# Tuning a minibinder against a Basidiobolus hydrophobin

A tryptophan sits on a helix at this site, which also includes strand residues and loops bearing cysteines and charged side chains. The target is a hydrophobin from Basidiobolus meristosporus CBS 931.73, and the binder is a 72-residue miniprotein.

Target sequence: MRSFIAALSALLLATPLVQGGAITACINSNGVNCSERNCSVENCCNFQPDIKNNMASVRVNNRAGCHIFELSDCKGRAWAVEYTGKFVNLPAWLKNNNASLQCHGA

Starting binder: MEEKRLEAKYVRVNGRLVLQVKVKDPDEEFYINFRGKEDEDPEDVARYVPEELREEFLRLAEEFERLLRELQ

Predicted complex (target, then binder):
Amino acid sequence: MRSFIAALSALLLATPLVQGGAITACINSNGVNCSERNCSVENCCNFQPDIKNNMASVRVNNRAGCHIFELSDCKGRAWAVEYTGKFVNLPAWLKNNNASLQCHGA
Amino acid sequence: MEEKRLEAKYVRVNGRLVLQVKVKDPDEEFYINFRGKEDEDPEDVARYVPEELREEFLRLAEEFERLLRELQ
Repeated sequence: MRSFIAALSALLLATPLVQGGAITACINSNGVNCSERNCSVENCCNFQPDIKNNMASVRVNNRAGCHIFELSDCKGRAWAVEYTGKFVNLPAWLKNNNASLQCHGA
Repeated sequence: MEEKRLEAKYVRVNGRLVLQVKVKDPDEEFYINFRGKEDEDPEDVARYVPEELREEFLRLAEEFERLLRELQ
């Protein structure tokens, strides 16, 4: 058994997870109260309860952009949101009225 | 220049071919997916489309259904 202090140093390798989100979804407008959400490319991903029908702004982390849908299972009307590196506010018809996500291949 | 108010393309979602229609409403632009009538009623999906465009949408959905049958 050879567990070294080196294991301690390796701890700081942690957190590729934070970089890998498809979007940073925010409960409030203007990039406030945010968390990252994963969605594999070309899959339809439903929002978890904390963000479902409760997202007001977003930053897309996926370079090819995403569609955000009114309803679960990528149903209803969708908004195409591009990769810009900035938080953008959802259009009025989709603010707090959103339930799923599809992101595209880059 | 005058733009078409419905623009259709075929995309993959969860490994399946899906009709995606971009709807150009004067005030807003949005997208609608139609997965085929084995999964959903095209009349129900058409309700998201402005009333004056619904017949055109249903024609696009029928063309998509024909394509799906040909791929089987």

All structures and outcomes here come from computation, not measurement.

The binder's third strand pairs with the target's backbone at Ala78, with its first strand, two loops and first helix adding contacts. Each step mutates the incumbent, meaning the best binder so far.

## Step 1: Phe30 to Lys

Binding with Phe30 to Lys is predicted to worsen sharply. On the binder's third strand, Phe30 packs against target Arg77 and Trp93, while the lysine variant has no reliable pose. Losing the ring and putting a positive charge beside an arginine may both hurt.

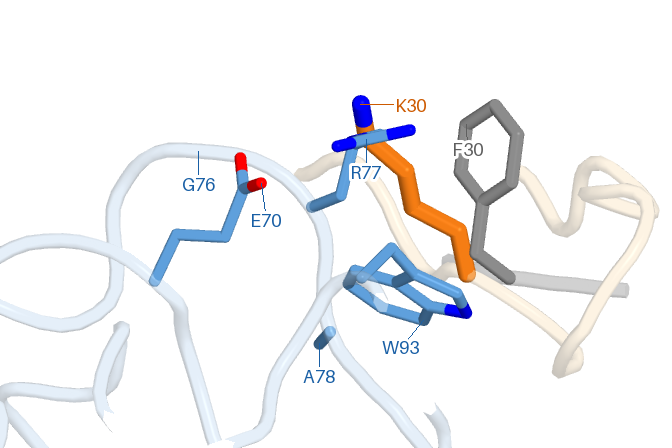
Phe30 to Lys overlaid on the earlier pose near target Arg77 and Trp93, with the old side chain gray, the new one orange and target residues blue. The close-ups each come from a single predicted structure, whose polar contacts are dashed; some don't hold up in repeat predictions, and the text doesn't count them.

## Step 2: Phe30 to Asp

In the Phe30 to Asp variant, the modelled interaction is much weaker. Again no convincing pose emerges. Aspartate could complement target Arg77, so the problem with both charges is probably the missing flat, nonpolar surface. The starting binder stays.

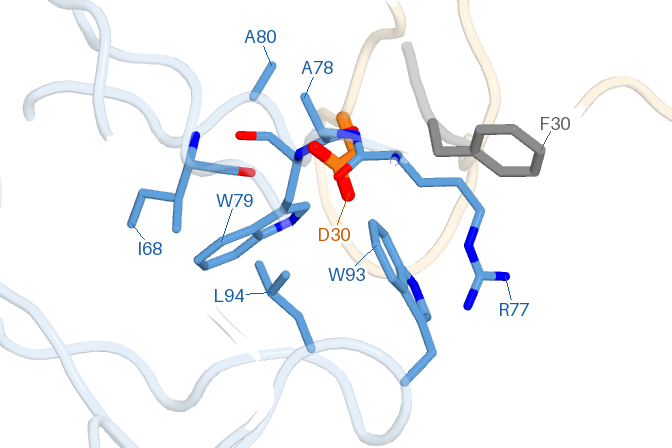
Phe30 to Asp overlaid on the earlier pose, near target Arg77, Trp79 and Trp93.

## Step 3: Arg35 to His

When Arg35 to His is introduced, predicted binding improves. In its binder loop, arginine hydrogen bonds to the backbone of target Asp73 and Cys74. Histidine keeps the Cys74 bond and packs on target Lys75, though binder Val13 loses its packing on target Gln102. A compact, mostly neutral ring may suit a lysine neighbor better. His35 is carried forward.

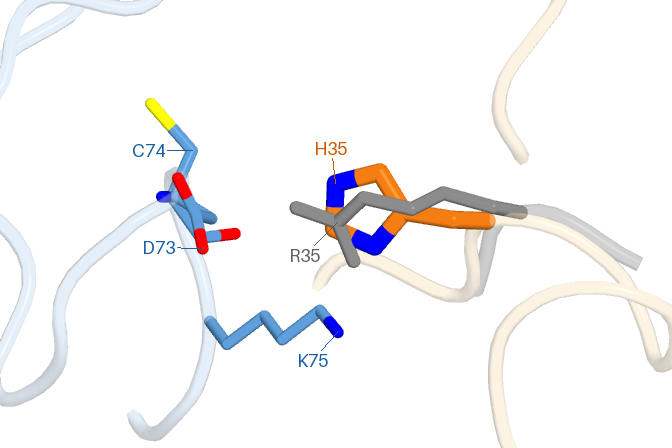
Arg35 to His beside target Asp73, Cys74 and Lys75.

## Step 4: Phe30 to Gln

Binding with Phe30 to Gln is expected to fall steeply. Glutamine still reaches target Trp93 but drops Arg77, and binder His35 loses its backbone bond to target Cys74. Even an uncharged side chain seems a poor substitute for a ring that covers both neighbors.

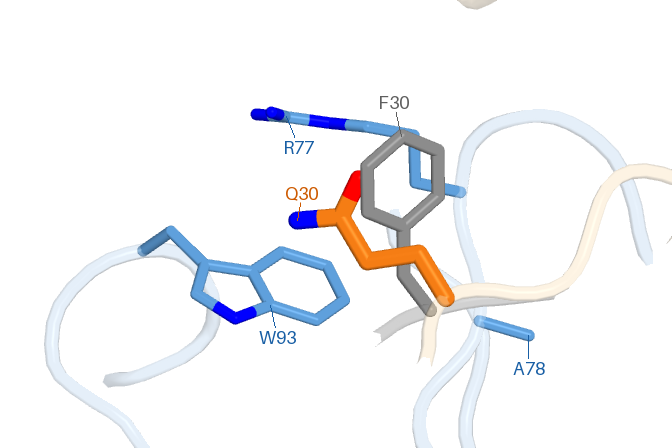
Phe30 to Gln with target Arg77, Ala78 and Trp93.

## Step 5: Val13 to Gly, Asn33 to Ile

In the variant with Val13 to Gly and Asn33 to Ile, the computed interaction is greatly weakened. On the third strand, isoleucine packs on target Phe69 as asparagine did. First-strand position 13 only grazes the target either way, but neighboring Asn14 loses its packing on target Cys44. Glycine may loosen that turn, though either mutation could be responsible.

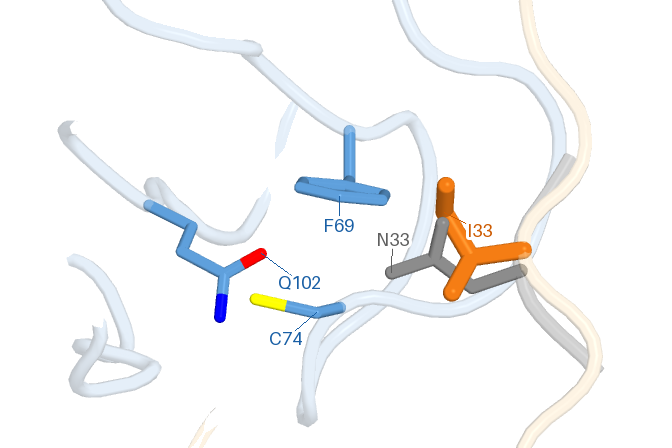
Asn33 to Ile near target Phe69, Cys74 and Gln102.

## Step 6: Met1 to Gln, Asn33 to Phe

When Met1 to Gln and Asn33 to Phe enter the incumbent, predicted binding improves. Phe33 extends the packing from target Phe69 to His67, and binder Val13 regains target Gln102. Position 1 makes no lasting contact, so a ring meeting two target rings is the likelier cause, although it isn't tested alone. Both mutations are kept.

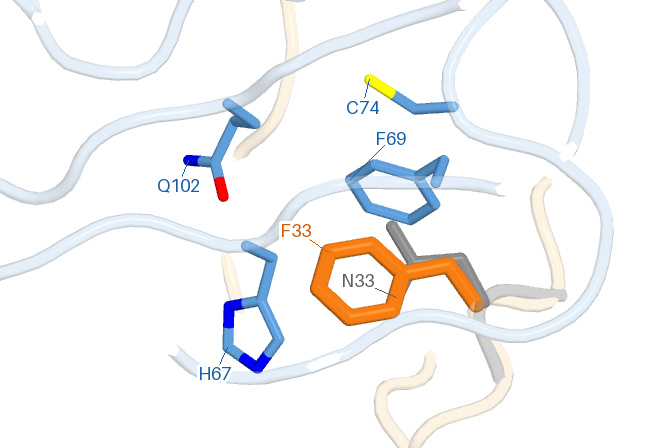
Asn33 to Phe among target His67, Phe69 and Gln102.

## Step 7: Phe30 to Pro

Binding with Phe30 to Pro is predicted to worsen greatly. Proline holds neither target Arg77 nor Trp93, and the binder shifts. Binder Tyr31 and Ile32 find new packing, but Tyr31 loses target His67 and its backbone bond to Ala78. Proline probably distorts the pairing strand as well as removing the aromatic ring.

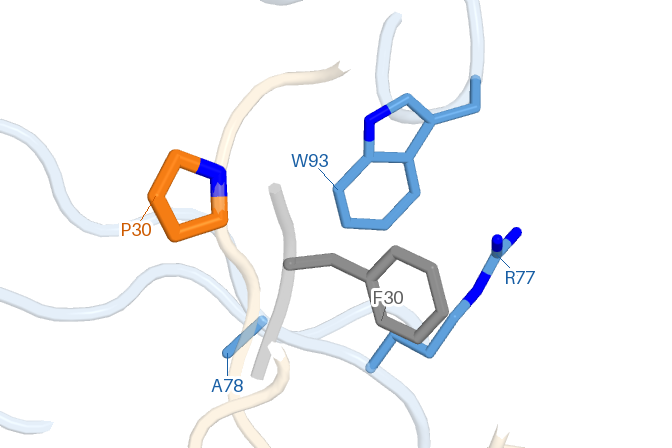
Phe30 to Pro near target Arg77, Ala78 and Trp93.

## Step 8: Tyr48 to Phe

In the Tyr48 to Phe variant, the modelled interaction is preserved. From the binder's first helix, either ring packs on target Gly76 and Arg77, so the hydroxyl appears dispensable. With no clear gain, Tyr48 stays.

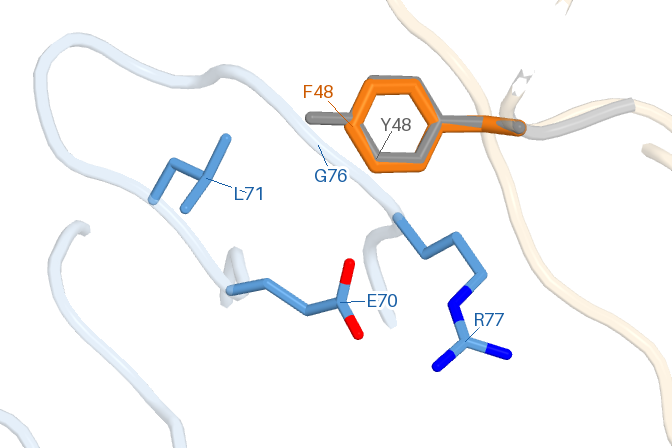
Tyr48 to Phe beside target Gly76 and Arg77.

## Step 9: Gln20 to Thr, Phe30 to Gln, Tyr48 to His

When Gln20 to Thr, Phe30 to Gln and Tyr48 to His are combined, predicted binding is much weaker. No dependable pose remains. Second-strand Gln20 only brushed target His67, whereas the other two positions both packed on Arg77. Gln30 was costly alone and may be enough to explain this.

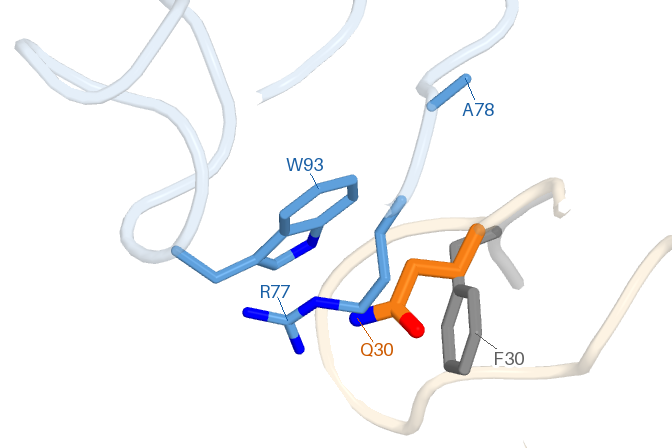
Phe30 to Gln overlaid on the earlier pose, near target Arg77 and Trp93.

## Step 10: Phe30 to Trp, Tyr31 to Val, Phe33 to Ala

Binding with Phe30 to Trp, Tyr31 to Val and Phe33 to Ala is expected to drop sharply. Trp30 retains target Arg77 and Trp93. Val31 keeps the backbone bond and target His67 but gives up packing on Ala78 and Ala80, while Ala33 hardly reaches Phe69. Shrinking two rings is the likelier cost, which leaves tryptophan's own merit open.

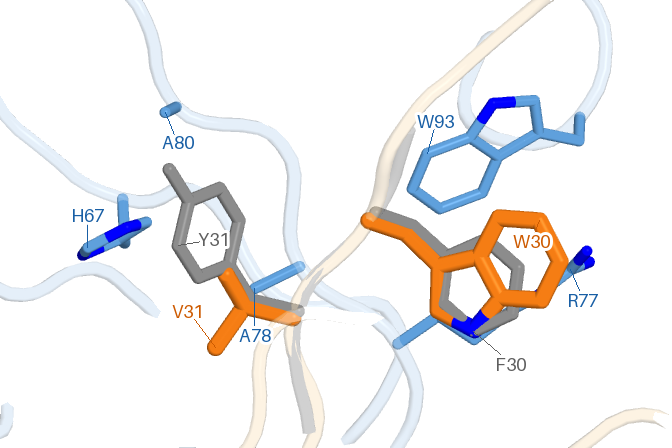
Tyr31 to Val and Phe30 to Trp with target His67, Arg77, Ala80 and Trp93.

## Step 11: Phe30 to Asp, Phe33 to Pro, His35 to Arg

In the variant with Phe30 to Asp, Phe33 to Pro and His35 to Arg, the computed interaction is far weaker. It has no credible pose to inspect. Two packing rings are removed and step 3 is reversed, and Asp30 alone already had this effect.

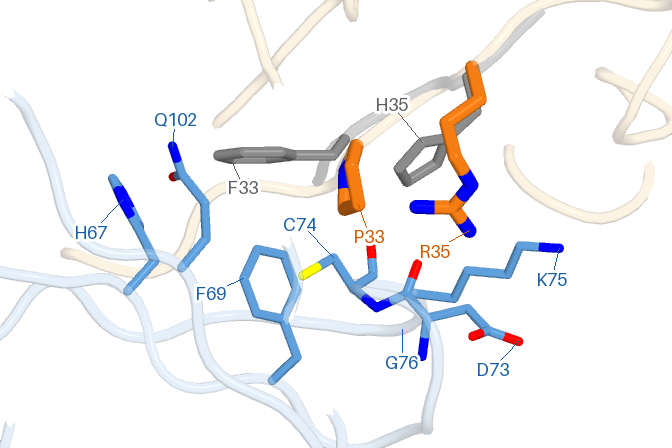
His35 to Arg and Phe33 to Pro overlaid on the earlier pose, near target Phe69, Cys74 and Lys75.

## Step 12: Tyr31 to Phe, Phe33 to Tyr, Tyr48 to Asp

When Tyr31 to Phe, Phe33 to Tyr and Tyr48 to Asp are introduced, predicted binding improves. Phe31 keeps tyrosine's contacts with target His67, Ala78 and Ala80. Tyr33 stays on target Phe69 and trades His67 packing for a hydrogen bond to Gln102, which also bonds to the backbone of binder Arg12 as Val13's packing fades.

Asp48 keeps target Arg77, loses Gly76 and sits near the like-charged Glu70. The new hydrogen bonds plausibly outweigh that repulsion, but no mutation is isolated. All three are carried forward.

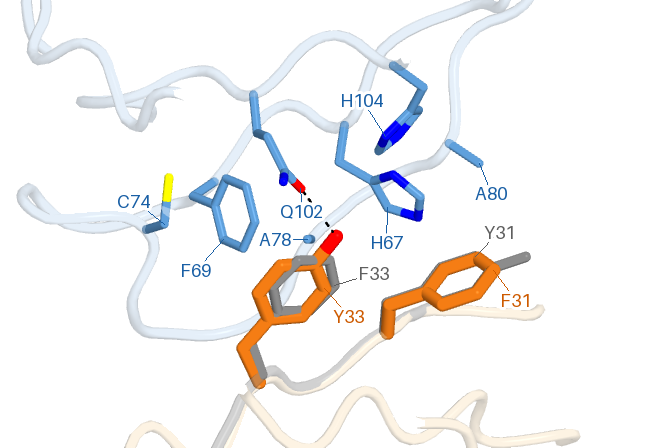
Tyr31 to Phe and Phe33 to Tyr with target His67, Phe69, Ala80 and Gln102.

## Step 13: Tyr33 to Ile

Binding with Tyr33 to Ile is predicted to worsen severely. Tyrosine both packed on target Phe69 and bonded to Gln102, whereas isoleucine yields no trustworthy pose. Hydrophobicity alone seems insufficient here, which also casts suspicion on Ile33 in step 5.

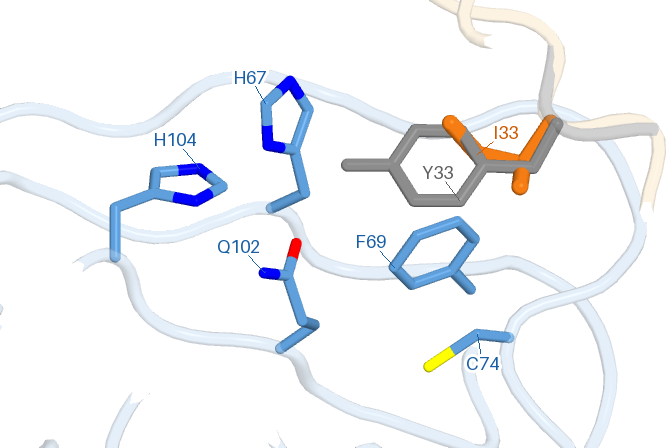
Tyr33 to Ile near target His67, Phe69 and Gln102.

## Step 14: Arg12 to His, Asp48 to Leu

In the variant with Arg12 to His and Asp48 to Leu, the modelled interaction holds. His12 keeps the first strand's bond to target Gln102, as suits a backbone contact. Leu48 removes the repulsion with target Glu70 and packs on Gly76 as well as Arg77. That brings no evident gain, suggesting a tolerant position, and the incumbent stays.

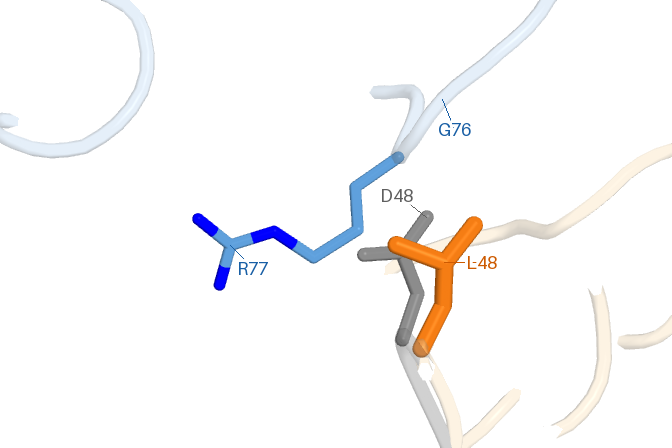
Asp48 to Leu beside target Gly76 and Arg77.

## Step 15: Phe31 to Tyr, Tyr33 to Pro, His35 to Arg

When Phe31 to Tyr, Tyr33 to Pro and His35 to Arg go in together, predicted binding is much weaker. Tyr31 matches phenylalanine's contacts. Pro33 touches target Phe69 but cannot bond to Gln102, and Arg35 keeps its bond to Cys74 while losing packing there. Proline in the strand is the main suspect, with the reversal at 35 possibly adding to it.

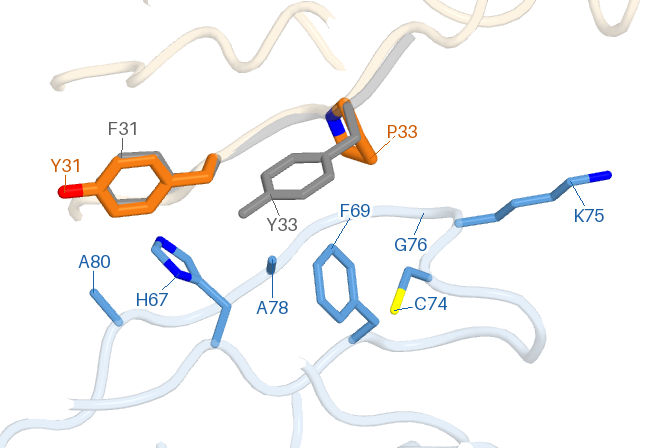
Phe31 to Tyr and Tyr33 to Pro with target His67, Phe69, Ala78 and Ala80.

## Step 16: Phe31 to Met, Tyr33 to Ser

Binding with Phe31 to Met and Tyr33 to Ser is expected to decline steeply. Met31 gains target Phe69 but loses Ala80. Ser33 scarcely meets Phe69, and target Gln102 loses its bonds to binder positions 33 and 12, pairing with binder Gln20 instead. A hydroxyl apparently needs the reach that tyrosine's ring provides, though methionine may share the blame.

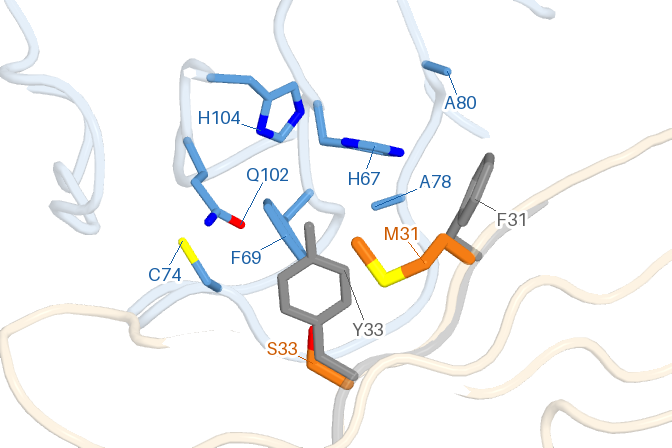
Phe31 to Met and Tyr33 to Ser with target His67, Phe69, Ala80 and Gln102.

## Step 17: Phe30 to Asp, Phe31 to Tyr, Asp48 to Glu

In the variant with Phe30 to Asp, Phe31 to Tyr and Asp48 to Glu, the computed interaction is greatly weakened. The pose moves, and Asp30 forms a salt bridge with target Arg77 but leaves Trp93. Tyr31 loses packing on target Ala78, and Glu48 loses Arg77 while staying near Glu70. As step 2 suggested, charge pairing seems not to replace the ring.

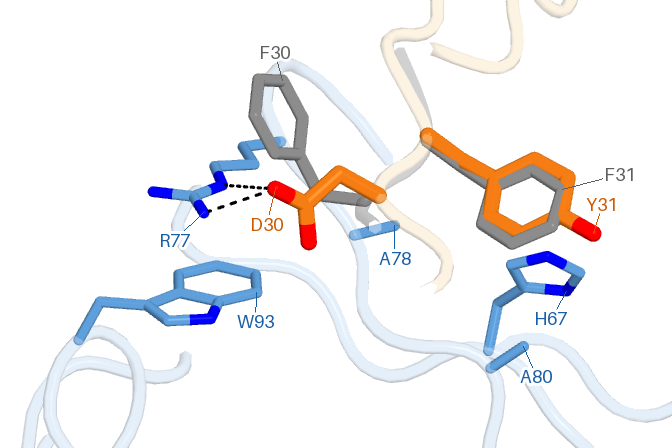
Phe31 to Tyr and Phe30 to Asp with target His67, Arg77, Ala80 and Trp93.

## Step 18: Phe30 to Glu, Ile32 to Leu

When Phe30 to Glu and Ile32 to Leu are introduced, predicted binding falls sharply. The variant finds no reliable pose. Third-strand Ile32 only skimmed target Gly76, so losing the ring against Arg77 and Trp93 is the more probable cause.

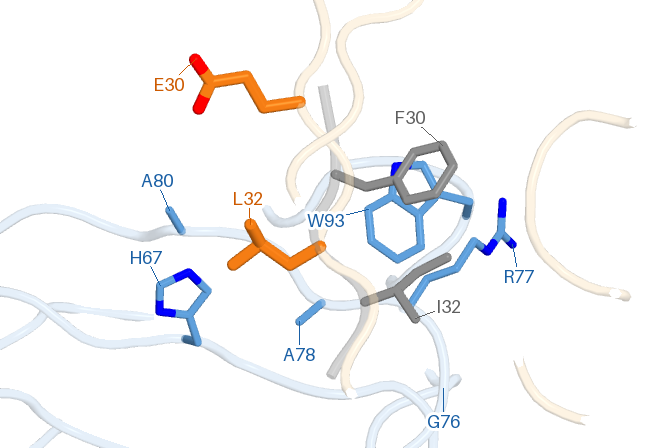
Phe30 to Glu and Ile32 to Leu overlaid on the earlier pose, near target Gly76, Arg77 and Trp93.

## Step 19: Arg12 to Pro, Tyr33 to Arg, Asp48 to Trp

Binding with Arg12 to Pro, Tyr33 to Arg and Asp48 to Trp is predicted to worsen greatly. Arg33 preserves the contacts with target Phe69 and Gln102, and Trp48 packs on Glu70 and Arg77. Pro12 loses the backbone bond to Gln102, while binder Asn14 and His35 lose bonds to target Glu42 and Cys74 respectively. Proline may disturb the first strand and its loop, but the three effects can't be separated.

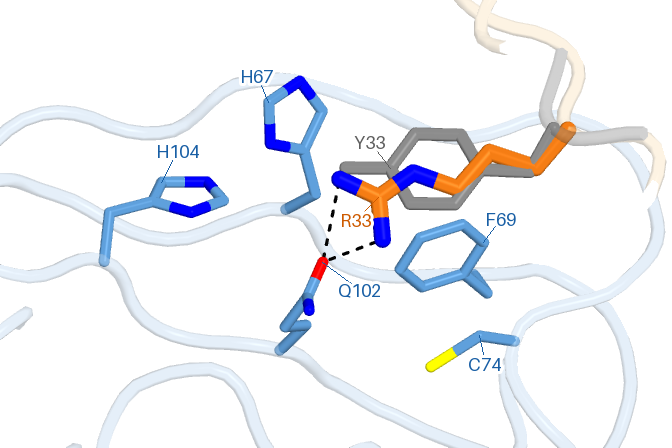
Tyr33 to Arg among target His67, Phe69 and Gln102.

## What the target asks of a binder

The best design is the one from step 12, predicted to bind far better than the start. It carries Met1 to Gln, Tyr31 to Phe, Asn33 to Tyr, Arg35 to His and Tyr48 to Asp.

Final binder: QEEKRLEAKYVRVNGRLVLQVKVKDPDEEFFIYFHGKEDEDPEDVARDVPEELREEFLRLAEEFERLLRELQ

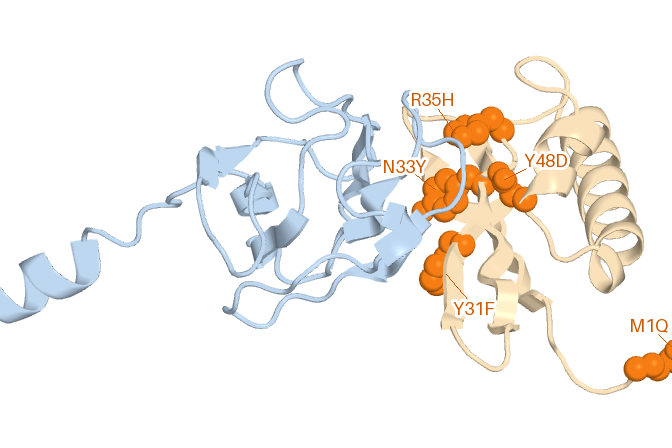
The final complex, with the target pale blue, the binder pale orange and side chains that differ from the start as orange spheres.

The predictions favor a binder strand paired with target Ala78 and lined with aromatic rings. Position 30 wants phenylalanine against target Arg77 and Trp93. Position 31 takes phenylalanine or tyrosine over target His67, Ala78 and Ala80. Position 33 wants a ring on target Phe69, and in the best design it is a tyrosine that also bonds to Gln102.

Around that strand, the models prefer His35 to arginine at target Cys74 and Lys75. They retain binder Asn14 against the target's Glu42 to Cys44 loop, along with the backbone bond from position 12 to target Gln102. Position 48 appears to accept varied side chains.

They disfavor charged or polar replacements at 30, even one that can form a salt bridge, and isoleucine at 33. Small residues at 33 and prolines in the contacting strands also look risky, though most of that evidence comes from combined mutations.